# Mutating an antibody Fv against a Deinococcus DUF937 protein

The target is a DUF937 domain-containing protein from Deinococcus.

Target sequence: MGLLDSLGQLLGNNSNILRILFMLLQQSGGLENLLSKLQRGNESTRHAVGSWVNTGPNAQISVPELESALGPETIDKVSGQTGMDRNELLTLVAQNLPQFIDQLTPDGSVNHNTHALVTQAQEKLDVPRL

Starting Fv, with VH and VL each numbered sequentially: VH: QVQLVQSGAEVKKPGSSVKVSCKASGGTFSLYALSWVRQAPGQGLEWMGGINLILGRTNYAQKFQGRVTITADESTSTAYMELSSLRSEDTAVYYCARPVYSYYSPGLIWGQGTMVTVSS VL: DIQMTQSPSTLSASVGDRVTITCRASRDISSYLAWYQQKPGKAPKLLIYLASRLQSGVPSRFSGSGSGTEFTLTISSLQPDDFATYYCQQTYSPSRVTFGGGTKVEIK

Structure prediction before any mutation:
């Protein structure tokens, strides 16, 4: 069982949600860049991101915090590619991003196995490439 | 490069229905979102509705609610628009259009159009 | 839905003229606006996206500007190939597409 199966179980076996999250990851420039954008957010956002990466319970992120941290460029790309309105996209991402990041960072870090699994998952989900 | 190829022209009688197809081809992208837009002779562009396969959702313009049905077949990358209870005012070119995936909040790329003529 | 109001509806001009077409949105749409050119019997062709960014292959005499609710398309020196109808489209809300009413650019 791979990353895709684990994420599917946690996200209710919704491949469309996974596609959106992997598109967000791609448009952010990869997991490290996504985490970096979030870490430059406010204290609440940095606390939330830390909880997702570290072991233990995951804190939530609000739509305004997520929007501020990601910035308009990333949001616009994913919104345009998916045909989702921005607020709808942000709501879905805010609800699912904690579990998604947690599963991508099981050891509390990003490593080359994470990169390989992300690429494989994106291919299996038919996520558009840049 | 992605192309949208539509079915051929149709001549219909009032009261009947028409179903126009739009096949996405070229490149590696699947059909994620697609809109239908019509244009009566000498008139402007009129959005009829669209389908979002990522959300599993259709949206229709109020004017067409109850008369238009938009569906898609993901296995063939083909979308369909069916307009029922046709009237002479439905004589128009019908376009499918989808977002350009490579741009921020991009415009649309368009199919070649399908002429539908409704006459007695 | 976001209403798009386009003016003028018809414009007469000569080759070499500077042509300006305006588009107003019923709400702030930031820079999320596209412009299309359409010739008779053809599908619309994207000219400008994000209010001011020129689509590949579009001549540099075309430019777009504006943000918020007011937008313009400018053709700096009209050419014979530019006699066509032009449409704006808000790209702010992808789920519900709306177009301006169109501007027909005719030879004077």
């Amino acid at each position: 069982m791979g990353l895709l199966d684990s994420l599917g179980q946690l996200l209710g076996n919704n491949s469309n949600i996974l596609r959106i999250l992997f598109m967000l990851l791609q448009q952010s420039g990869g997991l490290e860049n996504l985490l970096s954008k979030l870490q430059r957010g406010n204290e609440s956002t940095r606390h939330a991101v830390g909880s997702w990466v570290n072991t233990g319970p995951n804190a939530q992120i609000s739509v305004p915090e997520l929007e501020s941290a990601l910035g308009p460029e990333t949001i616009d790309k994913v919104s345009g590619q998916t045909g989702m309105d921005r607020n709808e996209l942000l709501t879905l991402v805010a609800q699912n991003l904690p579990q998604f990041i947690d599963q991508l960072t099981p050891d509390g870090s990003v490593n080359h196995n994470t990169h390989a699994l992300v690429t494989q998952a994106q291919e299996k989900l038919d996520v558009p490439r840049l | 490069q992605v192309q949208l190829v539509q079915s051929g022209a149709e001549v219909k009688k009032p009261g009947s229905s028409v179903k126009v197809s739009c096949k996405a081809s070229g490149g590696t992208f699947s059909l994620y979102a697609l809109s239908w837009v019509r244009q009566a002779p000498g008139q402007g562009l009129e959005w009829m509705g669209g389908i979002n396969l990522i959300l599993g959702r259709t949206n229709y313009a109020q004017k067409f609610q109850g008369r238009v049905t938009i569906t898609a077949d993901e296995s063939t990358s083909t979308a369909y628009m069916e307009l029922s209870s046709l009237r002479s005012e439905d004589t128009a070119v019908y376009y499918c259009a989808r977002p350009v995936y490579s741009y921020y909040s991009p415009g649309l790329i368009w199919g070649q159009g399908t002429m539908v003529t409704v006459s007695s | 839905d976001i209403q798009m109001t386009q003016s003028p509806s018809t414009l007469s001009a000569s080759v070499g003229d500077r042509v300006t077409i305006t588009c107003r949105a019923s709400r702030d749409i930031s820079s999320y606006l596209a412009w299309y050119q359409q010739k008779p019997g053809k599908a619309p062709k994207l000219l400008i996206y994000l209010a001011s960014r020129l689509q590949s292959g579009v001549p540099s005499r075309f430019s777009g500007s504006g943000s918020g609710t007011e937008f313009t398309l400018t053709i700096s020196s009209l050419q014979p190939d530019d006699f066509a109808t032009y449409y704006c489209q808000q790209t702010y809300s992808p789920s519900r597409v709306t177009f301006g009413g169109g501007t027909k650019v005719e030879i004077k």

Every complex described here is a computed model, and every binding outcome is a prediction rather than a measurement.

## CDR-H2 and the VL loops

Round 1 combines VH L55Y with VL S95T. VH L55 rests on target M84, while VL S95 hydrogen-bonds to target D85 through both backbone and side chain. Predicted affinity falls sharply, so the starting design remains the template, the best design so far. The model finds no reliable pose, leaving no contacts to interpret, and this round cannot separate the two mutations.

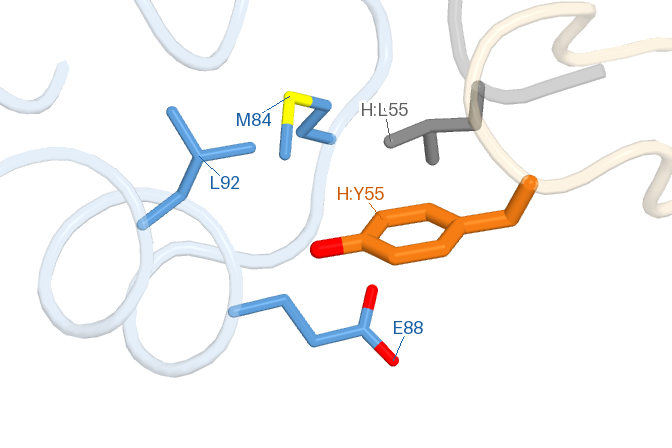
VH L55Y near target M84, E88 and L92, with the old side chain gray, the new one orange and target residues blue. Each close-up shows one of several predicted models, with close polar atoms joined by dashes; the text goes by what most predictions agree on, which may be fewer bonds.

Round 2 makes VL Y32E, replacing a tyrosine that lies against target D76 and R86 and hydrogen-bonds to D76. The variant is a much poorer predicted binder. Its placement is uncertain, but glutamate gives up the ring and probably brings a negative charge too near target D76.

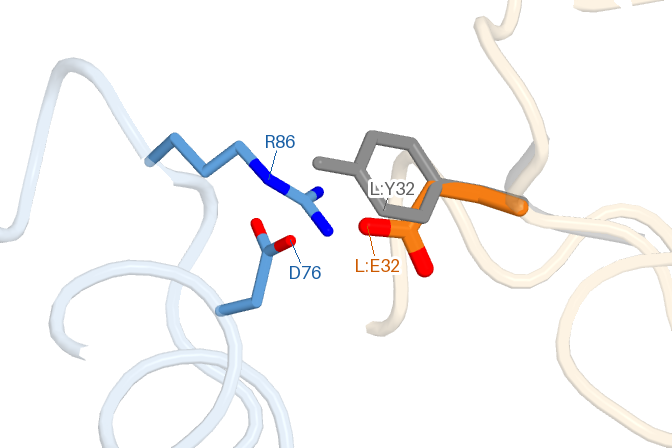
VL Y32E laid onto the template's pose, with target D76 and R86.

Round 3 tests VL S95T alone, at the serine bonded to target D85. Computed binding goes down steeply. Again no dependable pose emerges. Threonine keeps the hydroxyl, so its extra methyl may crowd the site or distort the loop. This mutation could account for round 1 by itself.

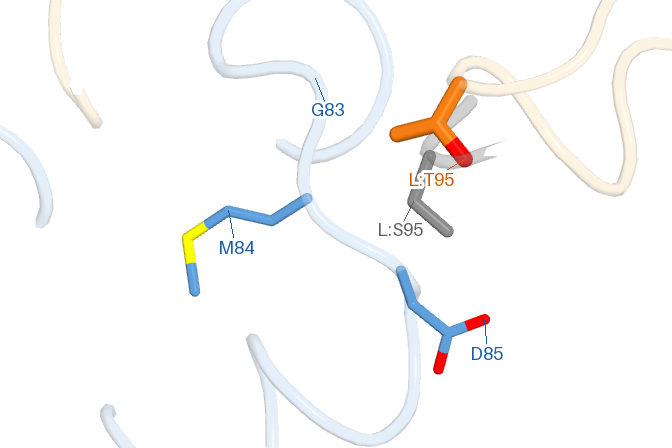
VL S95T beside target G83, M84 and D85.

Round 4 changes the same partner of target D85 with VL S95E. This is computed to be strongly unfavorable, with no trustworthy pose. Repulsion from D85 is plausible, and together the two substitutions suggest a site with room only for a small polar residue.

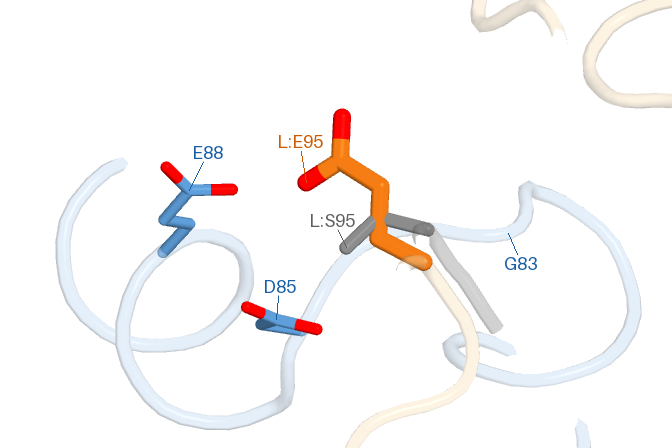
VL S95E with target G83, D85 and E88.

Round 5 introduces VH N52S, where asparagine hydrogen-bonds to the backbone of target G83. Predicted affinity rises greatly, and this variant becomes the template. The serine bonds to the backbone of target T82 instead, and the pose shifts. VH T28 now reaches the backbone of target D126, and VH L31 settles on target R19 and M23. Some contacts disappear, including the hydrogen bond from VL Y32 to target D76. The shorter side chain probably lets the Fv reseat so that CDR-H1 engages more fully.

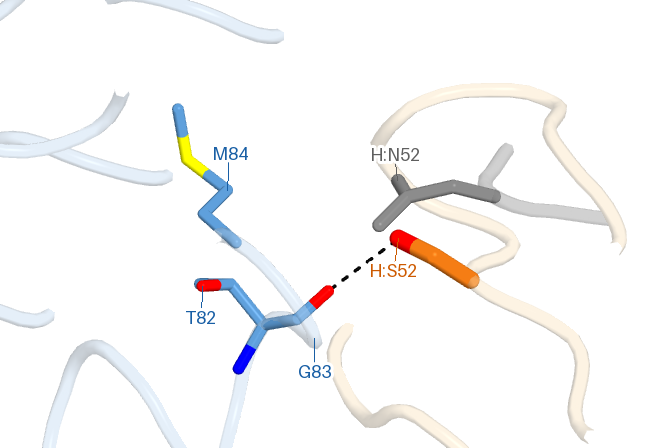
VH N52S beside target T82, G83 and M84.

## CDR-H1 and the wider interface

Round 6 pairs VH S30N with VL Y49L. In the template, VH S30 hydrogen-bonds to target R19, and the framework residue VL Y49 both leans on and hydrogen-bonds to target E73. The variant is expected to be a weaker binder. Neither new residue keeps a stable contact, suggesting that one or both hydroxyls matter.

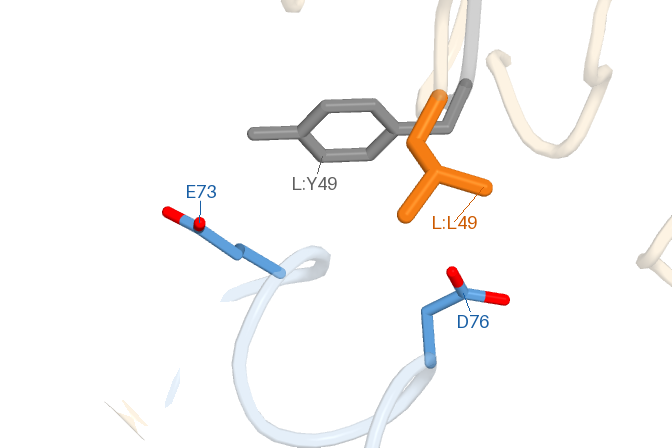
VL Y49L with target E73 and D76.

Round 7 makes VH Y32E/S52N. The tyrosine sits against target M23 and Q81, and the serine bonds to the backbone of target T82. Computed binding goes far down. VH E32 only grazes target Q81, and VH A33 loses its backbone bond to that residue, although VH N52 bonds to the backbones of target T82 and G83. Reversing round 5 probably costs something, and losing the ring may add to it.

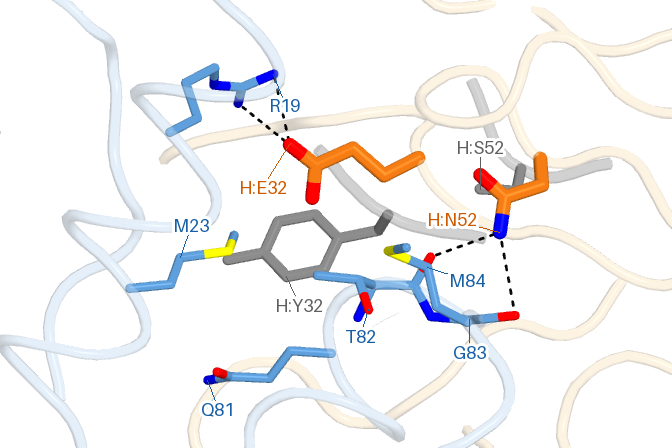
VH Y32E/S52N with target R19, M23, Q81, T82, G83 and M84, the template laid onto the new pose.

Round 8 tries VH Y32M/Y101F. VH Y32 touches target M23 and Q81, while VH Y101 rests on target P128 and uses its backbone to bond to target Q26 and Q27. Predicted affinity falls. VH M32 merely brushes target Q81, and VH F101 scarcely reaches target K77. Staying hydrophobic seems insufficient to preserve the fit, though either mutation could be responsible.

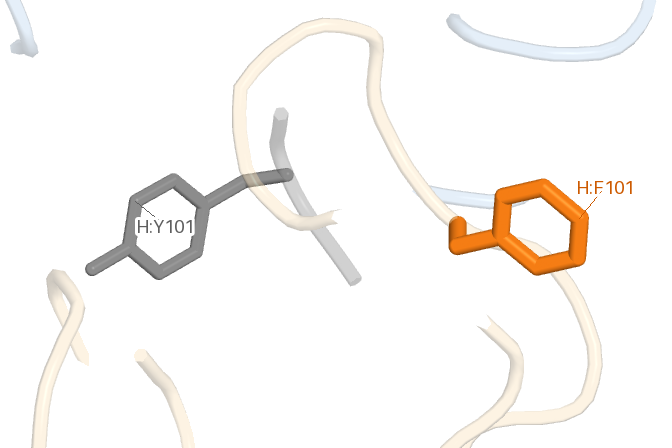
VH Y101F, with the template laid onto the new pose and no target residue near enough to draw.

Round 9 joins VH S52H to VL R53Y. The serine bonds to the backbone of target T82, and the arginine makes only glancing contact with target E73. The result is a far poorer predicted binder. VH H52 keeps the bond and presses on target G83 and M84, but the pose shifts and CDR-H1 loses contacts with target R19, Q81 and V127. VL Y53 finds no lasting partner. Bulk at VH 52 may undo the seating that serine allows, although the VL mutation could also contribute.

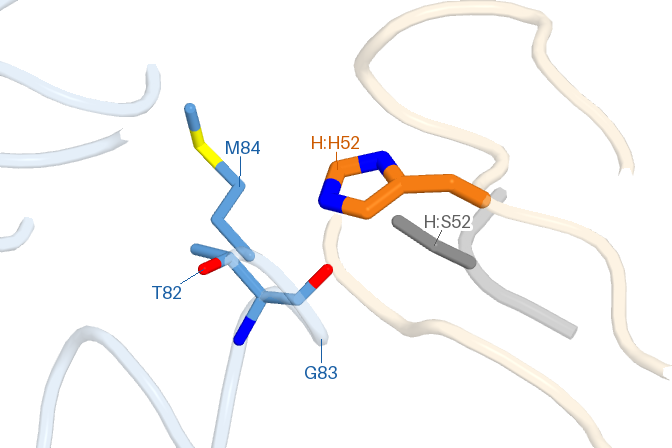
VH S52H beside target T82, G83 and M84.

## Side chains facing the target's helices

Round 10 trims a carbon with VH I54V. The isoleucine nestles against target N16, I20 and T82, and its backbone bonds to N16. The mutation is computed to be unfavorable. Valine keeps the same partners, so the local contacts do not explain the result. It may fill the space less snugly, and farther away the bonds from VH S30 to target R19 and from VH Y101 to target Q26 are lost.

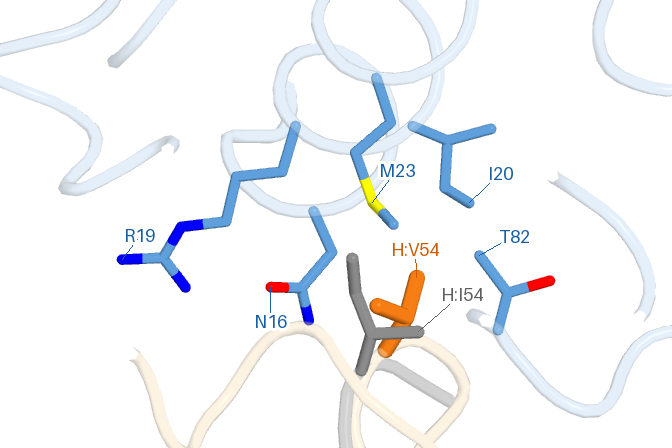
VH I54V among target N16, R19, I20, M23 and T82.

Round 11 makes VL Y32D, at a ring that now lies against target P72, D76 and R86. Computed binding goes down. The aspartate forms a salt bridge with target R86 but also sits close to the negative D76. Repulsion and lost packing probably outweigh the new bridge, a reading that also fits the glutamate in round 2.

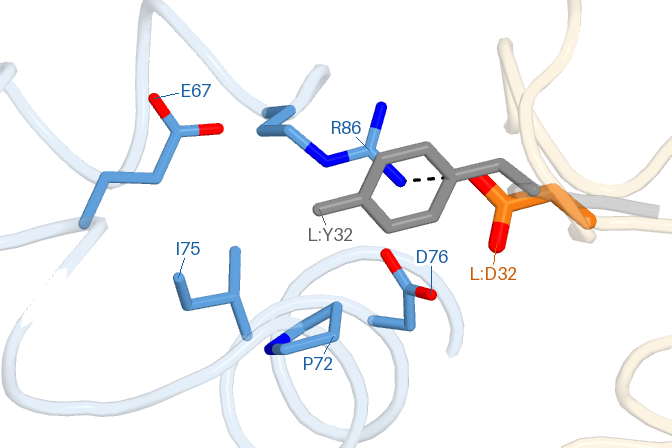
VL Y32D with target E67, P72, I75, D76 and R86.

## CDR-H3 and CDR-L3

Round 12 introduces VH Y101E. The tyrosine contacts target P128, and its backbone bonds to target Q26 and Q27. Predicted affinity rises, and the mutation joins VH N52S in the template. The glutamate retains only the backbone bond to target Q26, and VH P99 loses contact with target G80. These contacts offer no explanation for the gain, though the ring appears dispensable.

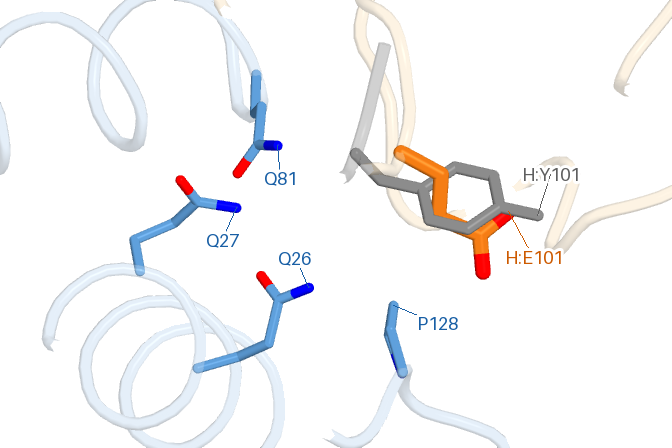
VH Y101E with target Q26, Q27, Q81 and P128.

Round 13 combines VH V100T with VL P94F. The valine's backbone bonds to target Q81, and the proline lies along target S79, G80, G83 and D85. The variant is expected to be a stronger binder, and both mutations enter the template. VH T100 keeps its backbone bond, while VL F94 covers target S79, G80 and G83 and adds a backbone bond to D85. Further backbone bonds form from VH E101 to target Q27 and from VL T91 to target R86, as VL Y32 and T91 let go of target D76. Glycines leave the target's backbone exposed, which may suit a flat ring, but neither mutation is tested alone.

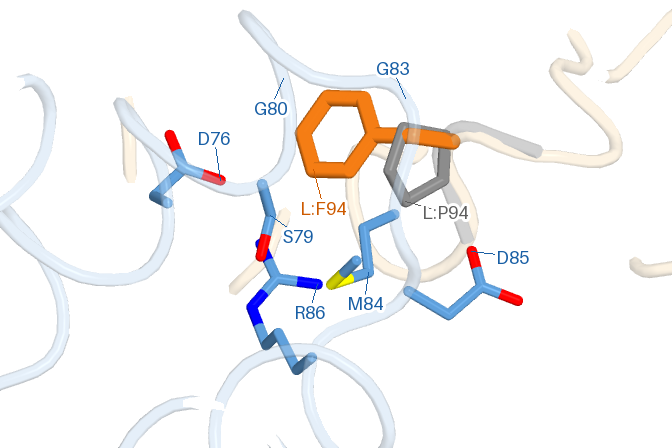
VL P94F with target D76, S79, G80, G83, M84, D85 and R86.

## The flanking loops

Round 14 pairs VH L55Y with VL Y32L. VH L55 contacts target G83 and M84, and VL Y32 rests on target R86. Predicted affinity falls a long way. VH Y55 touches target M84 and hydrogen-bonds to target E88, and VL L32 meets target D76 and R86, yet VL Y92 loses its backbone bond to R86. The new contacts may come at the expense of fit around that arginine. VH L55Y is never tried alone, so its share is unknown.

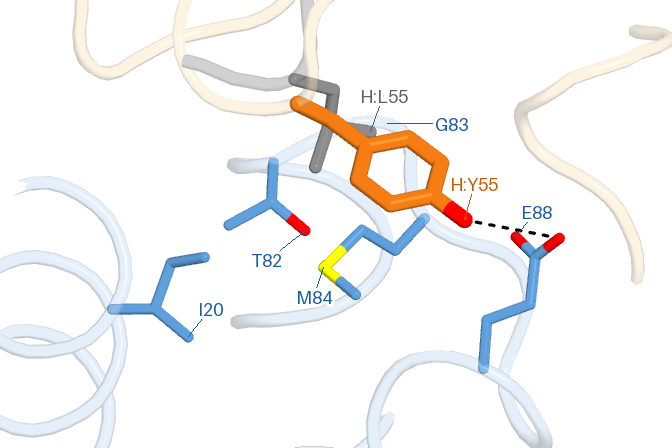
VH L55Y with target I20, T82, G83, M84 and E88.

Round 15 makes VH L31Y, replacing a leucine set against target R19, M23 and V127. This variant is a poorer predicted binder. The tyrosine keeps those partners, adds target D126 and P128, and bonds to the backbone of target L125. However, VH T28 loses its hydrogen bonds and packing with target D126. The larger ring seems to displace a neighbor's interactions that are worth more than its own.

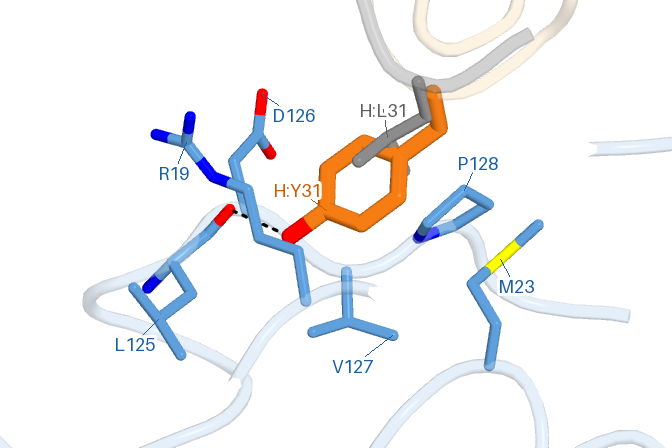
VH L31Y among target R19, M23, L125, D126, V127 and P128.

## The whole interface

The best design is the template from round 13, carrying VH N52S/V100T/Y101E and VL P94F. It is a far better predicted binder than the starting Fv, and its interface is modeled with confidence.

Final sequences: VH: QVQLVQSGAEVKKPGSSVKVSCKASGGTFSLYALSWVRQAPGQGLEWMGGISLILGRTNYAQKFQGRVTITADESTSTAYMELSSLRSEDTAVYYCARPTESYYSPGLIWGQGTMVTVSS VL: DIQMTQSPSTLSASVGDRVTITCRASRDISSYLAWYQQKPGKAPKLLIYLASRLQSGVPSRFSGSGSGTEFTLTISSLQPDDFATYYCQQTYSFSRVTFGGGTKVEIK

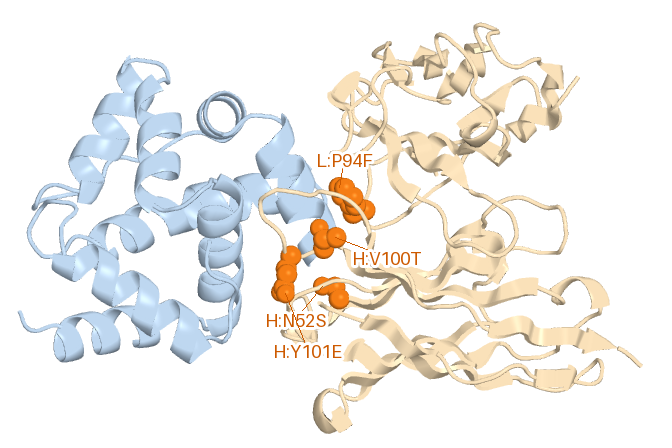
The final complex, with the target pale blue, the binder pale orange and side chains that differ from the start as orange spheres.

The predictions favor a binder that follows the target closely from S79 to R86, largely through hydrogen bonds involving backbone. Small serines suit VH 52 and VL 95, with VH S52 giving the largest computed gain. They also favor isoleucine over valine at VH 54, leucine over tyrosine at VH 31, glutamate over tyrosine at VH 101, and VH T100 together with VL F94.

Around that center, the best model keeps tyrosines at VH 32 and VL 32 and leucine at VH 55 for packing. Hydroxyls on VH T28, VH S30 and VL Y49 meet target D126, R19 and E73, respectively, while VH R57 and VL R53 form salt bridges with target E88 and E73. The predictions discourage larger residues at VH 52 and VL 95, acidic residues at VL 32 and VL 95 beside target D76 and D85, and added bulk that costs a neighbor its hydrogen bonds.